Substitutions in an antibody Fv modelled against a bacterial peptidoglycan binding-like domain-containing protein

The target is a bacterial peptidoglycan binding-like domain-containing protein, possibly a single domain of it.

Target sequence: MTHFDDFAQCDYFSENSAQTLRAIGWLSNAKAFPTGPIDSKTFSKLKELLNAPWQPVVFAGVHNCDLCQFDPPCGHVNLFVPNGSIIFVCPELIVHYIAAHHYRPPHDFLSAVKDCPNTRTMQYKKRLLESGGRTLLPKAG

Starting Fv: VH: EVQLVESGGGLVQPGGSLRLSCAASGYTISTYAVHWVRQAPGKGLEWVGYNHASQGTTNYNEKFKGRFTISSDKSKNTAYLQMNSLRAEDTAVYYCSRRLYFGGLAYWGQGTLVTVSS VL: DIQMTQSPSSLSASVGDRVTITCRASQAIENNLAWYQQKPGKAPKLLIYSASYLDTGVPSRFSGSGSGTDFTLTISSLQPEDFATYYCQESFKMPMTFGQGTKVEIK

Backbone model:
Amino acid sequence: MTHFDDFAQCDYFSENSAQTLRAIGWLSNAKAFPTGPIDSKTFSKLKELLNAPWQPVVFAGVHNCDLCQFDPPCGHVNLFVPNGSIIFVCPELIVHYIAAHHYRPPHDFLSAVKDCPNTRTMQYKKRLLESGGRTLLPKAG
Amino acid sequence: EVQLVESGGGLVQPGGSLRLSCAASGYTISTYAVHWVRQAPGKGLEWVGYNHASQGTTNYNEKFKGRFTISSDKSKNTAYLQMNSLRAEDTAVYYCSRRLYFGGLAYWGQGTLVTVSS
Amino acid sequence: DIQMTQSPSSLSASVGDRVTITCRASQAIENNLAWYQQKPGKAPKLLIYSASYLDTGVPSRFSGSGSGTDFTLTISSLQPEDFATYYCQESFKMPMTFGQGTKVEIK
């Protein structure tokens, strides 16, 4: 799986969006990561947002967990969480990392998840644009 | 929604063979491992093995290796459990199951009964 | 193989009781432990994964705790629909193994 340190500029999707994006939860078995519990409401919110995440035009690959000893899960999508001036981006696997490997995401990410509108709403899209997300959007008709 | 439906159970004589099917809907079967779990009447649960078609991985409980073969057919969105050289002790309800993306076997079929008897 | 031992094998309880079921692994499995509920004639239903995370739709009266070798499932106030058999299951090492089950019966 492609690895980024938490808060790293994320150029996985394009060079144009890298200045706006900050990677969260792009873990690897070769790198240490913070562990600890997270509150259940935030975890449930994160799962809800990942039920139907908004996706830009495709470059998302399949991500496998390399932390599992057998039967690793795969992720196909990513979640974009607006945070005012930047956008956090996490792989779908983040919920698996939290539950199965005790990953503790940074506080700022968890706060942004709590405040994130439903991804199927205009408020979510407005928050993306306000956070510098224009480079993630196709040139709208 | 995600659904799993087993079929192919029935009465078989010792030494016989049977193929069980696990039809999946609501997702693409090759994207998650399909696990097989069995339960003898009045007994607990026993893991048989899994196949993950996209990863090309098949793993068995050593107890069944050589007699049971787990496979899948992506075009039919179906997993299979081929059972050979069946014995009386193989009598059980056989479930197929898939885990949650974030852990645990959350999706189960209704089970299919295999009875091995003369 | 990892052996999973549940205690008790069965128990009788009344509606409203607090019920505790334990599961001990023969070797450390970290938190790779799930709990299942099964009613007669039905497939198992996932309650808890990774020792303490509730599956979607599972009532909050269910909780799980533990890590390493010793795990606990607790039902804080038993309801009529909770009379069933409960299984723990490790996913740390192949083969994945289940506990022998704990039958919870109405008193």

The site combines helical residues, including Phe43, Lys47 and much of Glu92 to Ala100, with loop residues, notably Gln69 to Cys74. Numbering is sequential along each chain, and antibody residues are marked VH or VL. All structures and outcomes are computed by prediction, with no assay behind them. Each step is compared with the working design, the best so far.

(1) The variant with VH p.Phe102Pro and VL p.Phe92Tyr gains predicted affinity and becomes the working design. In CDR-H3, VH Phe102 lies against target Lys47 and Val95, whereas the compact proline meets Val95 and Ala99. VL Tyr92 makes lighter contact with target Gln69 than phenylalanine did. New hydrogen bonds from VH Tyr101 to target Asp71 and VL Tyr49 to target Lys47 may outweigh contacts lost with target Pro72, Cys74 and Glu92.

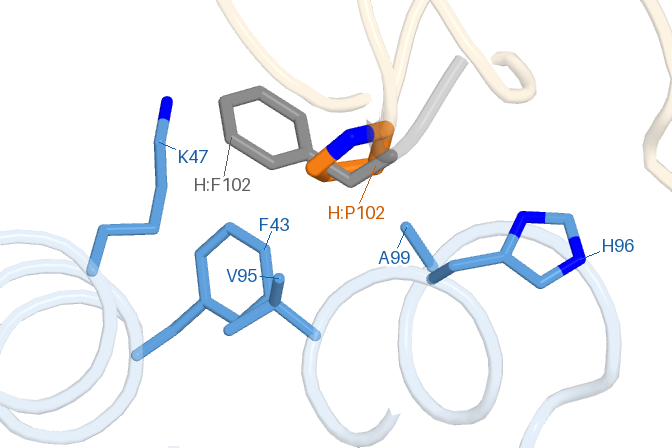
VH p.Phe102Pro near target Lys47, Val95 and Ala99, with the old side chain gray, the new one orange and target residues blue. Dashes in these pictures mark polar contacts in a single prediction; the text follows the consensus of the predictions, so the two can differ.

(2) Note on VL p.Asn31Ser with VL p.Tyr49Val: predicted binding goes down sharply. VL Asn31 in CDR-L1 hydrogen-bonds to the backbone of target Ala99, and framework VL Tyr49 to target Lys47. The shorter replacements may not reach these partners, although the variant cannot be placed reliably enough to tell.

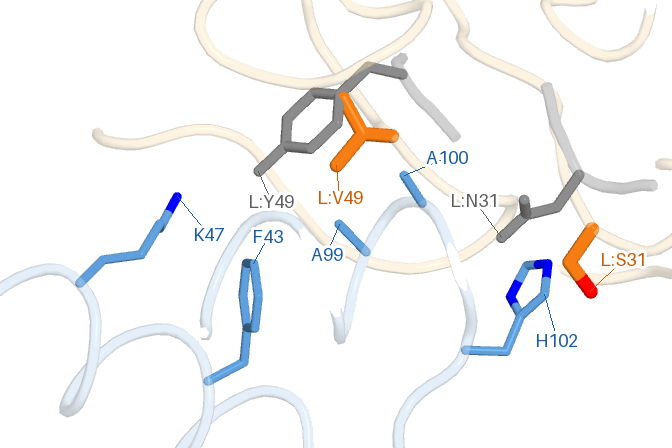
VL p.Asn31Ser and VL p.Tyr49Val near target Lys47, Ala99 and His102.

(3) Provided VH p.Tyr50Glu and VH p.Pro102Asp are present, the Fv's hold is expected to loosen. VH Tyr50 in CDR-H2 rests against target Phe70 and Asp71 and hydrogen-bonds to the Asp71 backbone. The pose becomes uncertain, but acids plausibly suit neither the vicinity of Asp71 nor the nonpolar surface at target Val95 and Ala99.

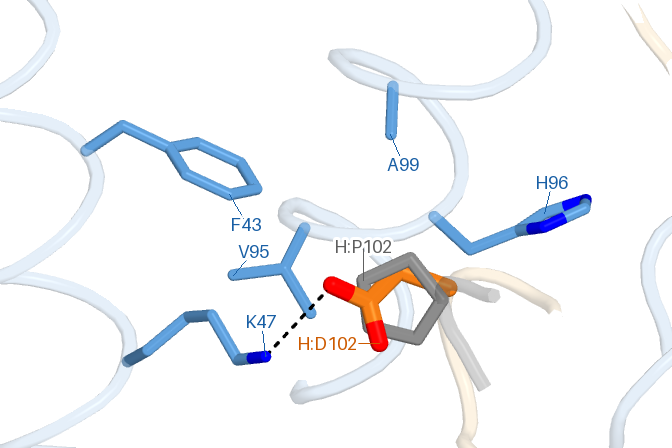
VH p.Pro102Asp near target Lys47, Val95 and Ala99.

(4) Consider VH p.His52Asn with VH p.Pro102Tyr, which leaves predicted binding about the same. VH His52 only grazes target Asp71, and asparagine finds no steady partner. VH Tyr102 meets target Lys47, Val95 and His96. VH Tyr101 loses its hydrogen bonds to Asp71, while VH Gln55 and Arg99 gain bonds to the target backbone, so the changes may cancel. The pair is not kept.

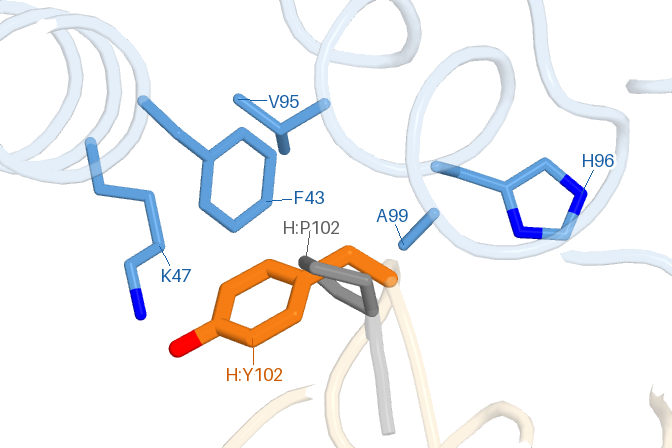
VH p.Pro102Tyr near target Lys47, Val95 and His96.

(5) With VH p.Arg99His and VL p.Tyr92Phe in place, modelled binding is far weaker, and no dependable pose emerges. VH Arg99 in CDR-H3 forms a salt bridge with target Asp71, which the shorter, largely neutral histidine is unlikely to preserve. VL Phe92, beside target Gln69, merely restores the starting residue, so suspicion falls on the histidine, without proof.

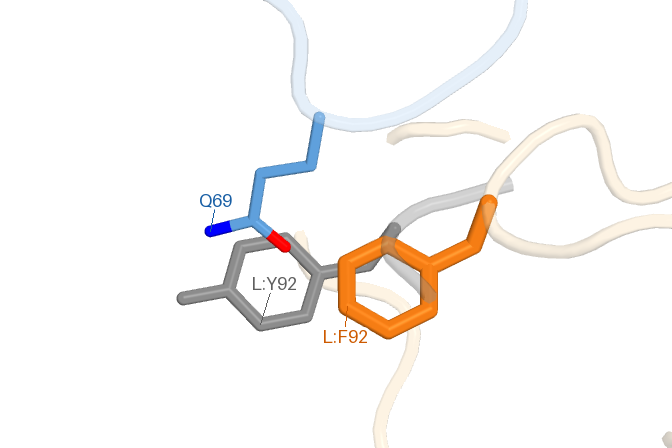
VL p.Tyr92Phe near target Gln69.

(6) Swap in VH p.Arg99Lys and VL p.Asn32Phe, and the Fv is predicted to bind much more weakly. Lysine retains the charge facing target Asp71 but lacks arginine's broad hydrogen-bonding group. Phenylalanine adds bulk where VL Asn32 just brushes target Ala100. Either could explain why the complex is left unresolved.

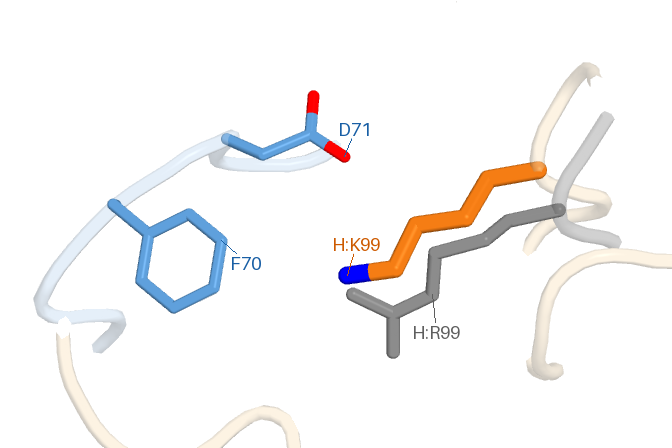
VH p.Arg99Lys near target Phe70 and Asp71.

(7) The variant with VH p.Pro102Arg and VL p.Tyr53Trp loses much of its predicted affinity. VH Pro102 sits against target Val95 and Ala99, and VL Tyr53 in CDR-L2 against Phe43 and Ala99. No trustworthy structure results, but arginine brings positive charge near target Lys47, and tryptophan may overfill its space.

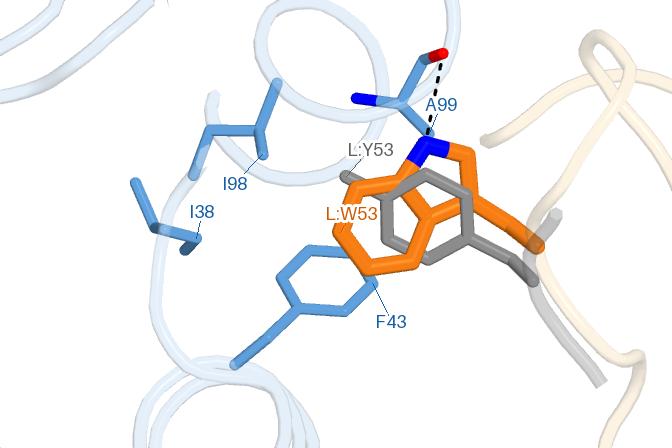
VL p.Tyr53Trp near target Phe43, Ile98 and Ala99.

(8) Note on VH p.Tyr50Trp with VL p.Tyr49Ile: computed binding drops steeply, leaving the orientation in doubt. Both remove a tyrosine that hydrogen-bonds to the target, VH Tyr50 to the Asp71 backbone and VL Tyr49 to Lys47. Tryptophan may also crowd target Phe70, and isoleucine has no polar group to offer.

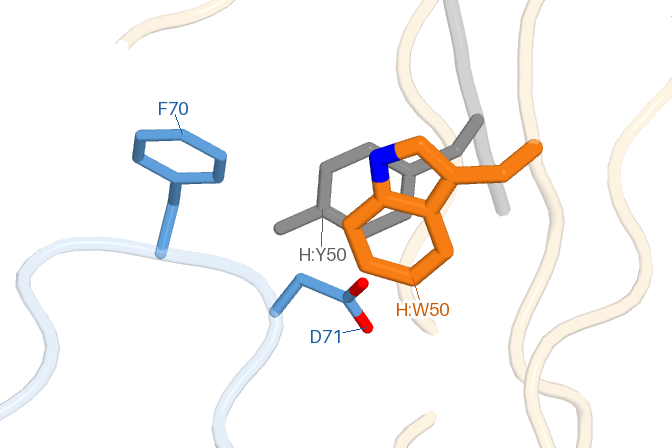
VH p.Tyr50Trp near target Phe70 and Asp71.

(9) Provided VL p.Tyr49Gln and VL p.Tyr53Leu are present, the modelled hold loosens greatly. These tyrosines address target Lys47, Phe43 and Ala99. Glutamine can hydrogen-bond and leucine is hydrophobic, yet the pair yields no settled pose, suggesting that the reach or flat shape of a ring matters here.

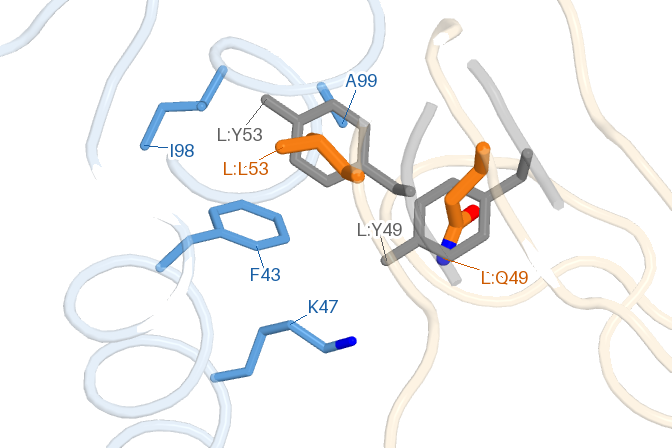
VL p.Tyr53Leu and VL p.Tyr49Gln near target Phe43, Lys47 and Ala99.

(10) Consider VH p.Tyr101Arg with VL p.Tyr92Leu, which worsens predicted binding severely. VH Tyr101 in CDR-H3 hydrogen-bonds to the side chain and backbone of target Asp71 and leans on Pro73, while VL Tyr92 skims target Gln69 and Phe70. Arginine might seem to complement Asp71, but could be ill suited to the partly nonpolar surroundings. The new contacts cannot be established.

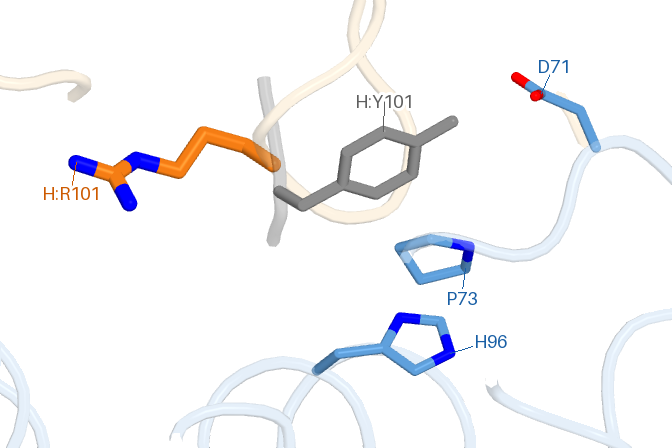
VH p.Tyr101Arg near target Asp71, Pro73 and His96.

(11) With VL p.Tyr53Phe and VL p.Ser91Gln in place, predicted binding is about the same, and the working design stands. VL Phe53 retains contact with target Phe43 and Ala99, implying that the hydroxyl is dispensable. VL Gln91, like serine, scarcely meets target Phe70. Added VH contacts with target Asp71, Pro72 and His96 bring no clear benefit.

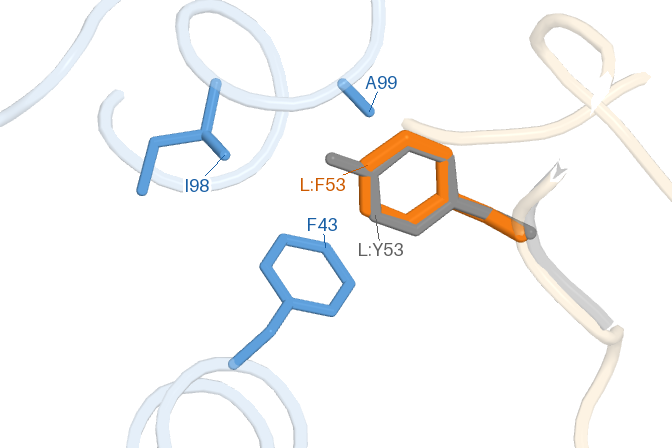
VL p.Tyr53Phe near target Phe43, Ile98 and Ala99.

(12) Swap in VH p.His35Asn and VL p.Tyr92Asn, and the expected result is a far weaker binder with no reliable placement. VH His35 in CDR-H1 hydrogen-bonds to target Asp71, which the shorter asparagine may fail to reach. VL Asn92 also removes the ring beside target Gln69, so the cause remains open.

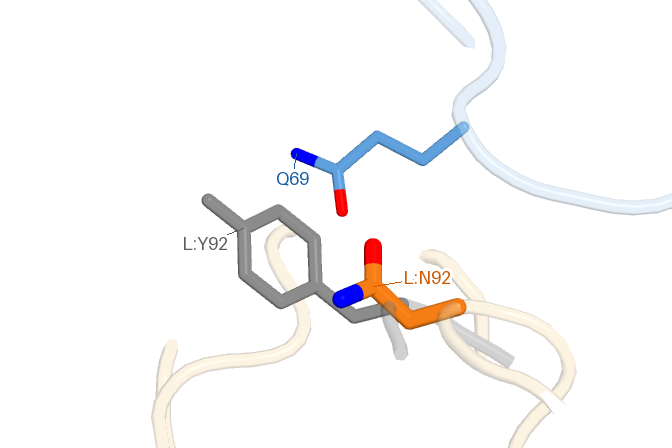
VL p.Tyr92Asn near target Gln69.

(13) The variant with VH p.Ala33Tyr and VH p.Tyr101Arg suffers a large predicted loss of affinity. VH Ala33 lies at the edge of target Asp71, where a ring may not fit. Arginine again displaces the tyrosine bonded to Asp71, and again the pose is unconvincing, though each time a second substitution could be responsible.

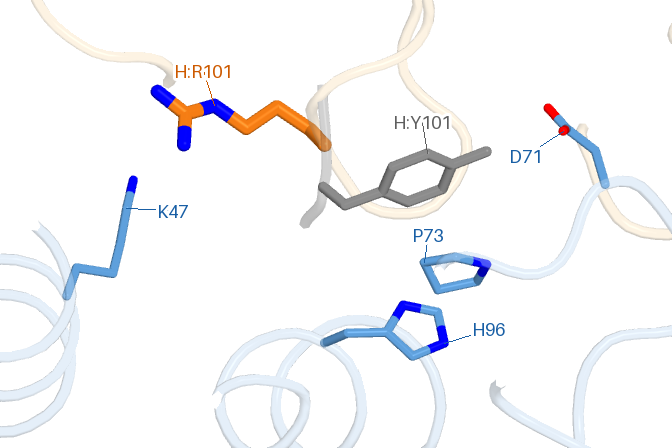
VH p.Tyr101Arg, laid onto the earlier design's pose, near target Asp71, Pro73 and His96.

(14) Note on VH p.His35Phe with VL p.Asn32Tyr: modelled binding falls heavily, with no well-defined complex. Phenylalanine cannot reproduce the VH His35 hydrogen bond to target Asp71. As in step 6, an aromatic residue replaces VL Asn32 beside target Ala100, where room may be limited.

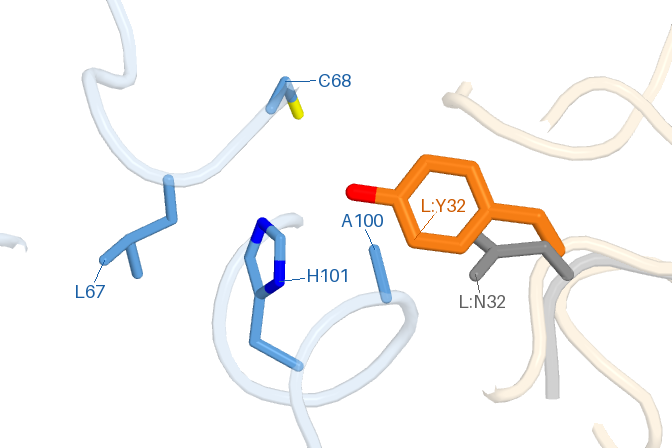
VL p.Asn32Tyr near target Leu67, Cys68, Ala100 and His101.

(15) Provided VH p.His52Arg and VH p.Tyr101Leu are present, the predicted hold tightens, and both enter the working design. Where histidine grazed target Asp71, the longer VH Arg52 hydrogen-bonds to the Pro72 backbone. VH Leu101 exchanges tyrosine's contacts with target Asp71 and Pro73 for packing against helical Glu92, Leu93 and Val95, a plausible home for an aliphatic group. VH His35 and Trp47 gain contact with target Phe70, and VH Gln55 bonds to target Asn64, while VH Tyr50 loses its backbone bond. The credit cannot be divided between the substitutions.

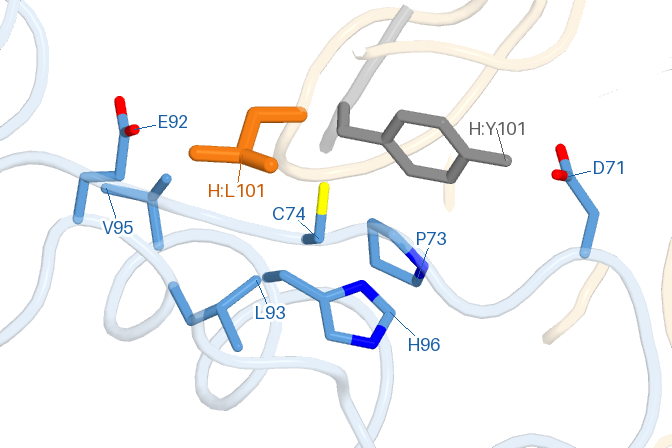
VH p.Tyr101Leu near target Asp71, Pro73, Glu92, Leu93 and Val95.

(16) Consider VH p.Thr31Arg with VL p.Met94Gly, which improves predicted binding and is carried forward. VH Thr31 in CDR-H1 hardly reaches target Cys74, whereas arginine lies against His76 and forms a salt bridge with Glu92. Glycine in CDR-L3 gives up most of methionine's contact with target Phe70, and VH Arg52 gains a salt bridge with target Asp71. Better charge pairing is a likely explanation, although neither substitution is tested alone.

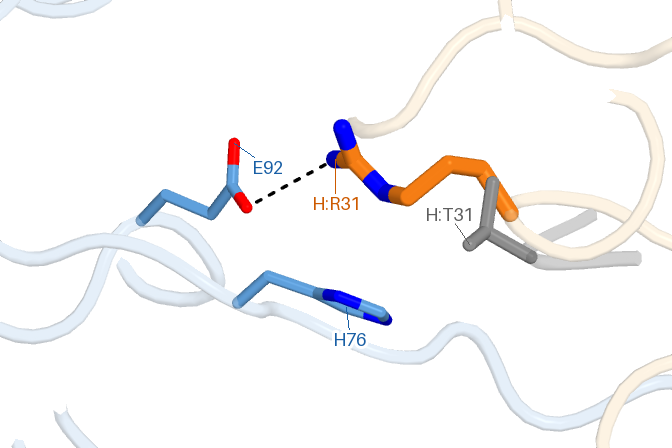
VH p.Thr31Arg near target His76 and Glu92.

The best design carries VH p.Thr31Arg, p.His52Arg, p.Tyr101Leu and p.Phe102Pro, with VL p.Phe92Tyr and p.Met94Gly. Its interface is confidently modelled, and it is predicted to bind far better than the starting Fv.

Final Fv: VH: EVQLVESGGGLVQPGGSLRLSCAASGYTISRYAVHWVRQAPGKGLEWVGYNRASQGTTNYNEKFKGRFTISSDKSKNTAYLQMNSLRAEDTAVYYCSRRLLPGGLAYWGQGTLVTVSS VL: DIQMTQSPSSLSASVGDRVTITCRASQAIENNLAWYQQKPGKAPKLLIYSASYLDTGVPSRFSGSGSGTDFTLTISSLQPEDFATYYCQESYKGPMTFGQGTKVEIK

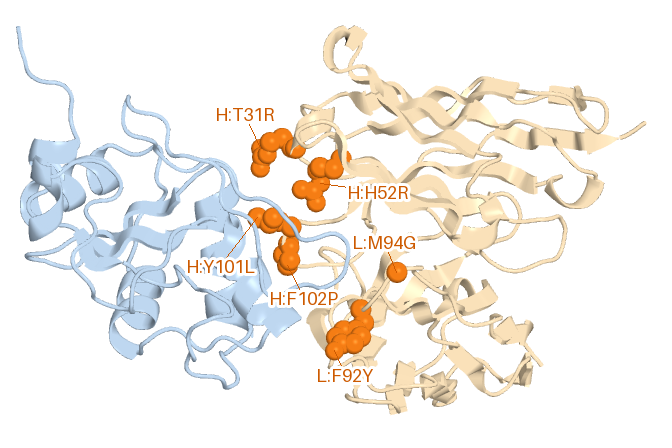
The whole final complex, with the target pale blue, the Fv pale orange and side chains differing from the start as orange spheres.

The predictions favor hydrogen-bond donors and positive charge around the target's acidic residues and adjoining backbone: VH His35, Arg52 and Arg99 at Asp71 and Pro72, and VH Arg31 at Glu92. Target Phe70 is enclosed by VH His35, Trp47 and Tyr50 and VL Met96, while VL Tyr92 hydrogen-bonds to target Gln69. The helical surface favors nonpolar packing, with VH Leu101 and Pro102 at target Val95, VL Tyr49 at Ala99, and tyrosine or phenylalanine at VL 53 against Phe43 and Ala99. VL Asn31 adds a hydrogen bond to the Ala99 backbone.

Because substitutions come in pairs, the cautions are inferences. The predictions disfavor replacing VH His35, VH Tyr50, VH Arg99 or VL Tyr49, placing charge at VH 101 or 102, and adding bulky rings at VH 33, at VL 32 or, as tryptophan, at VL 53.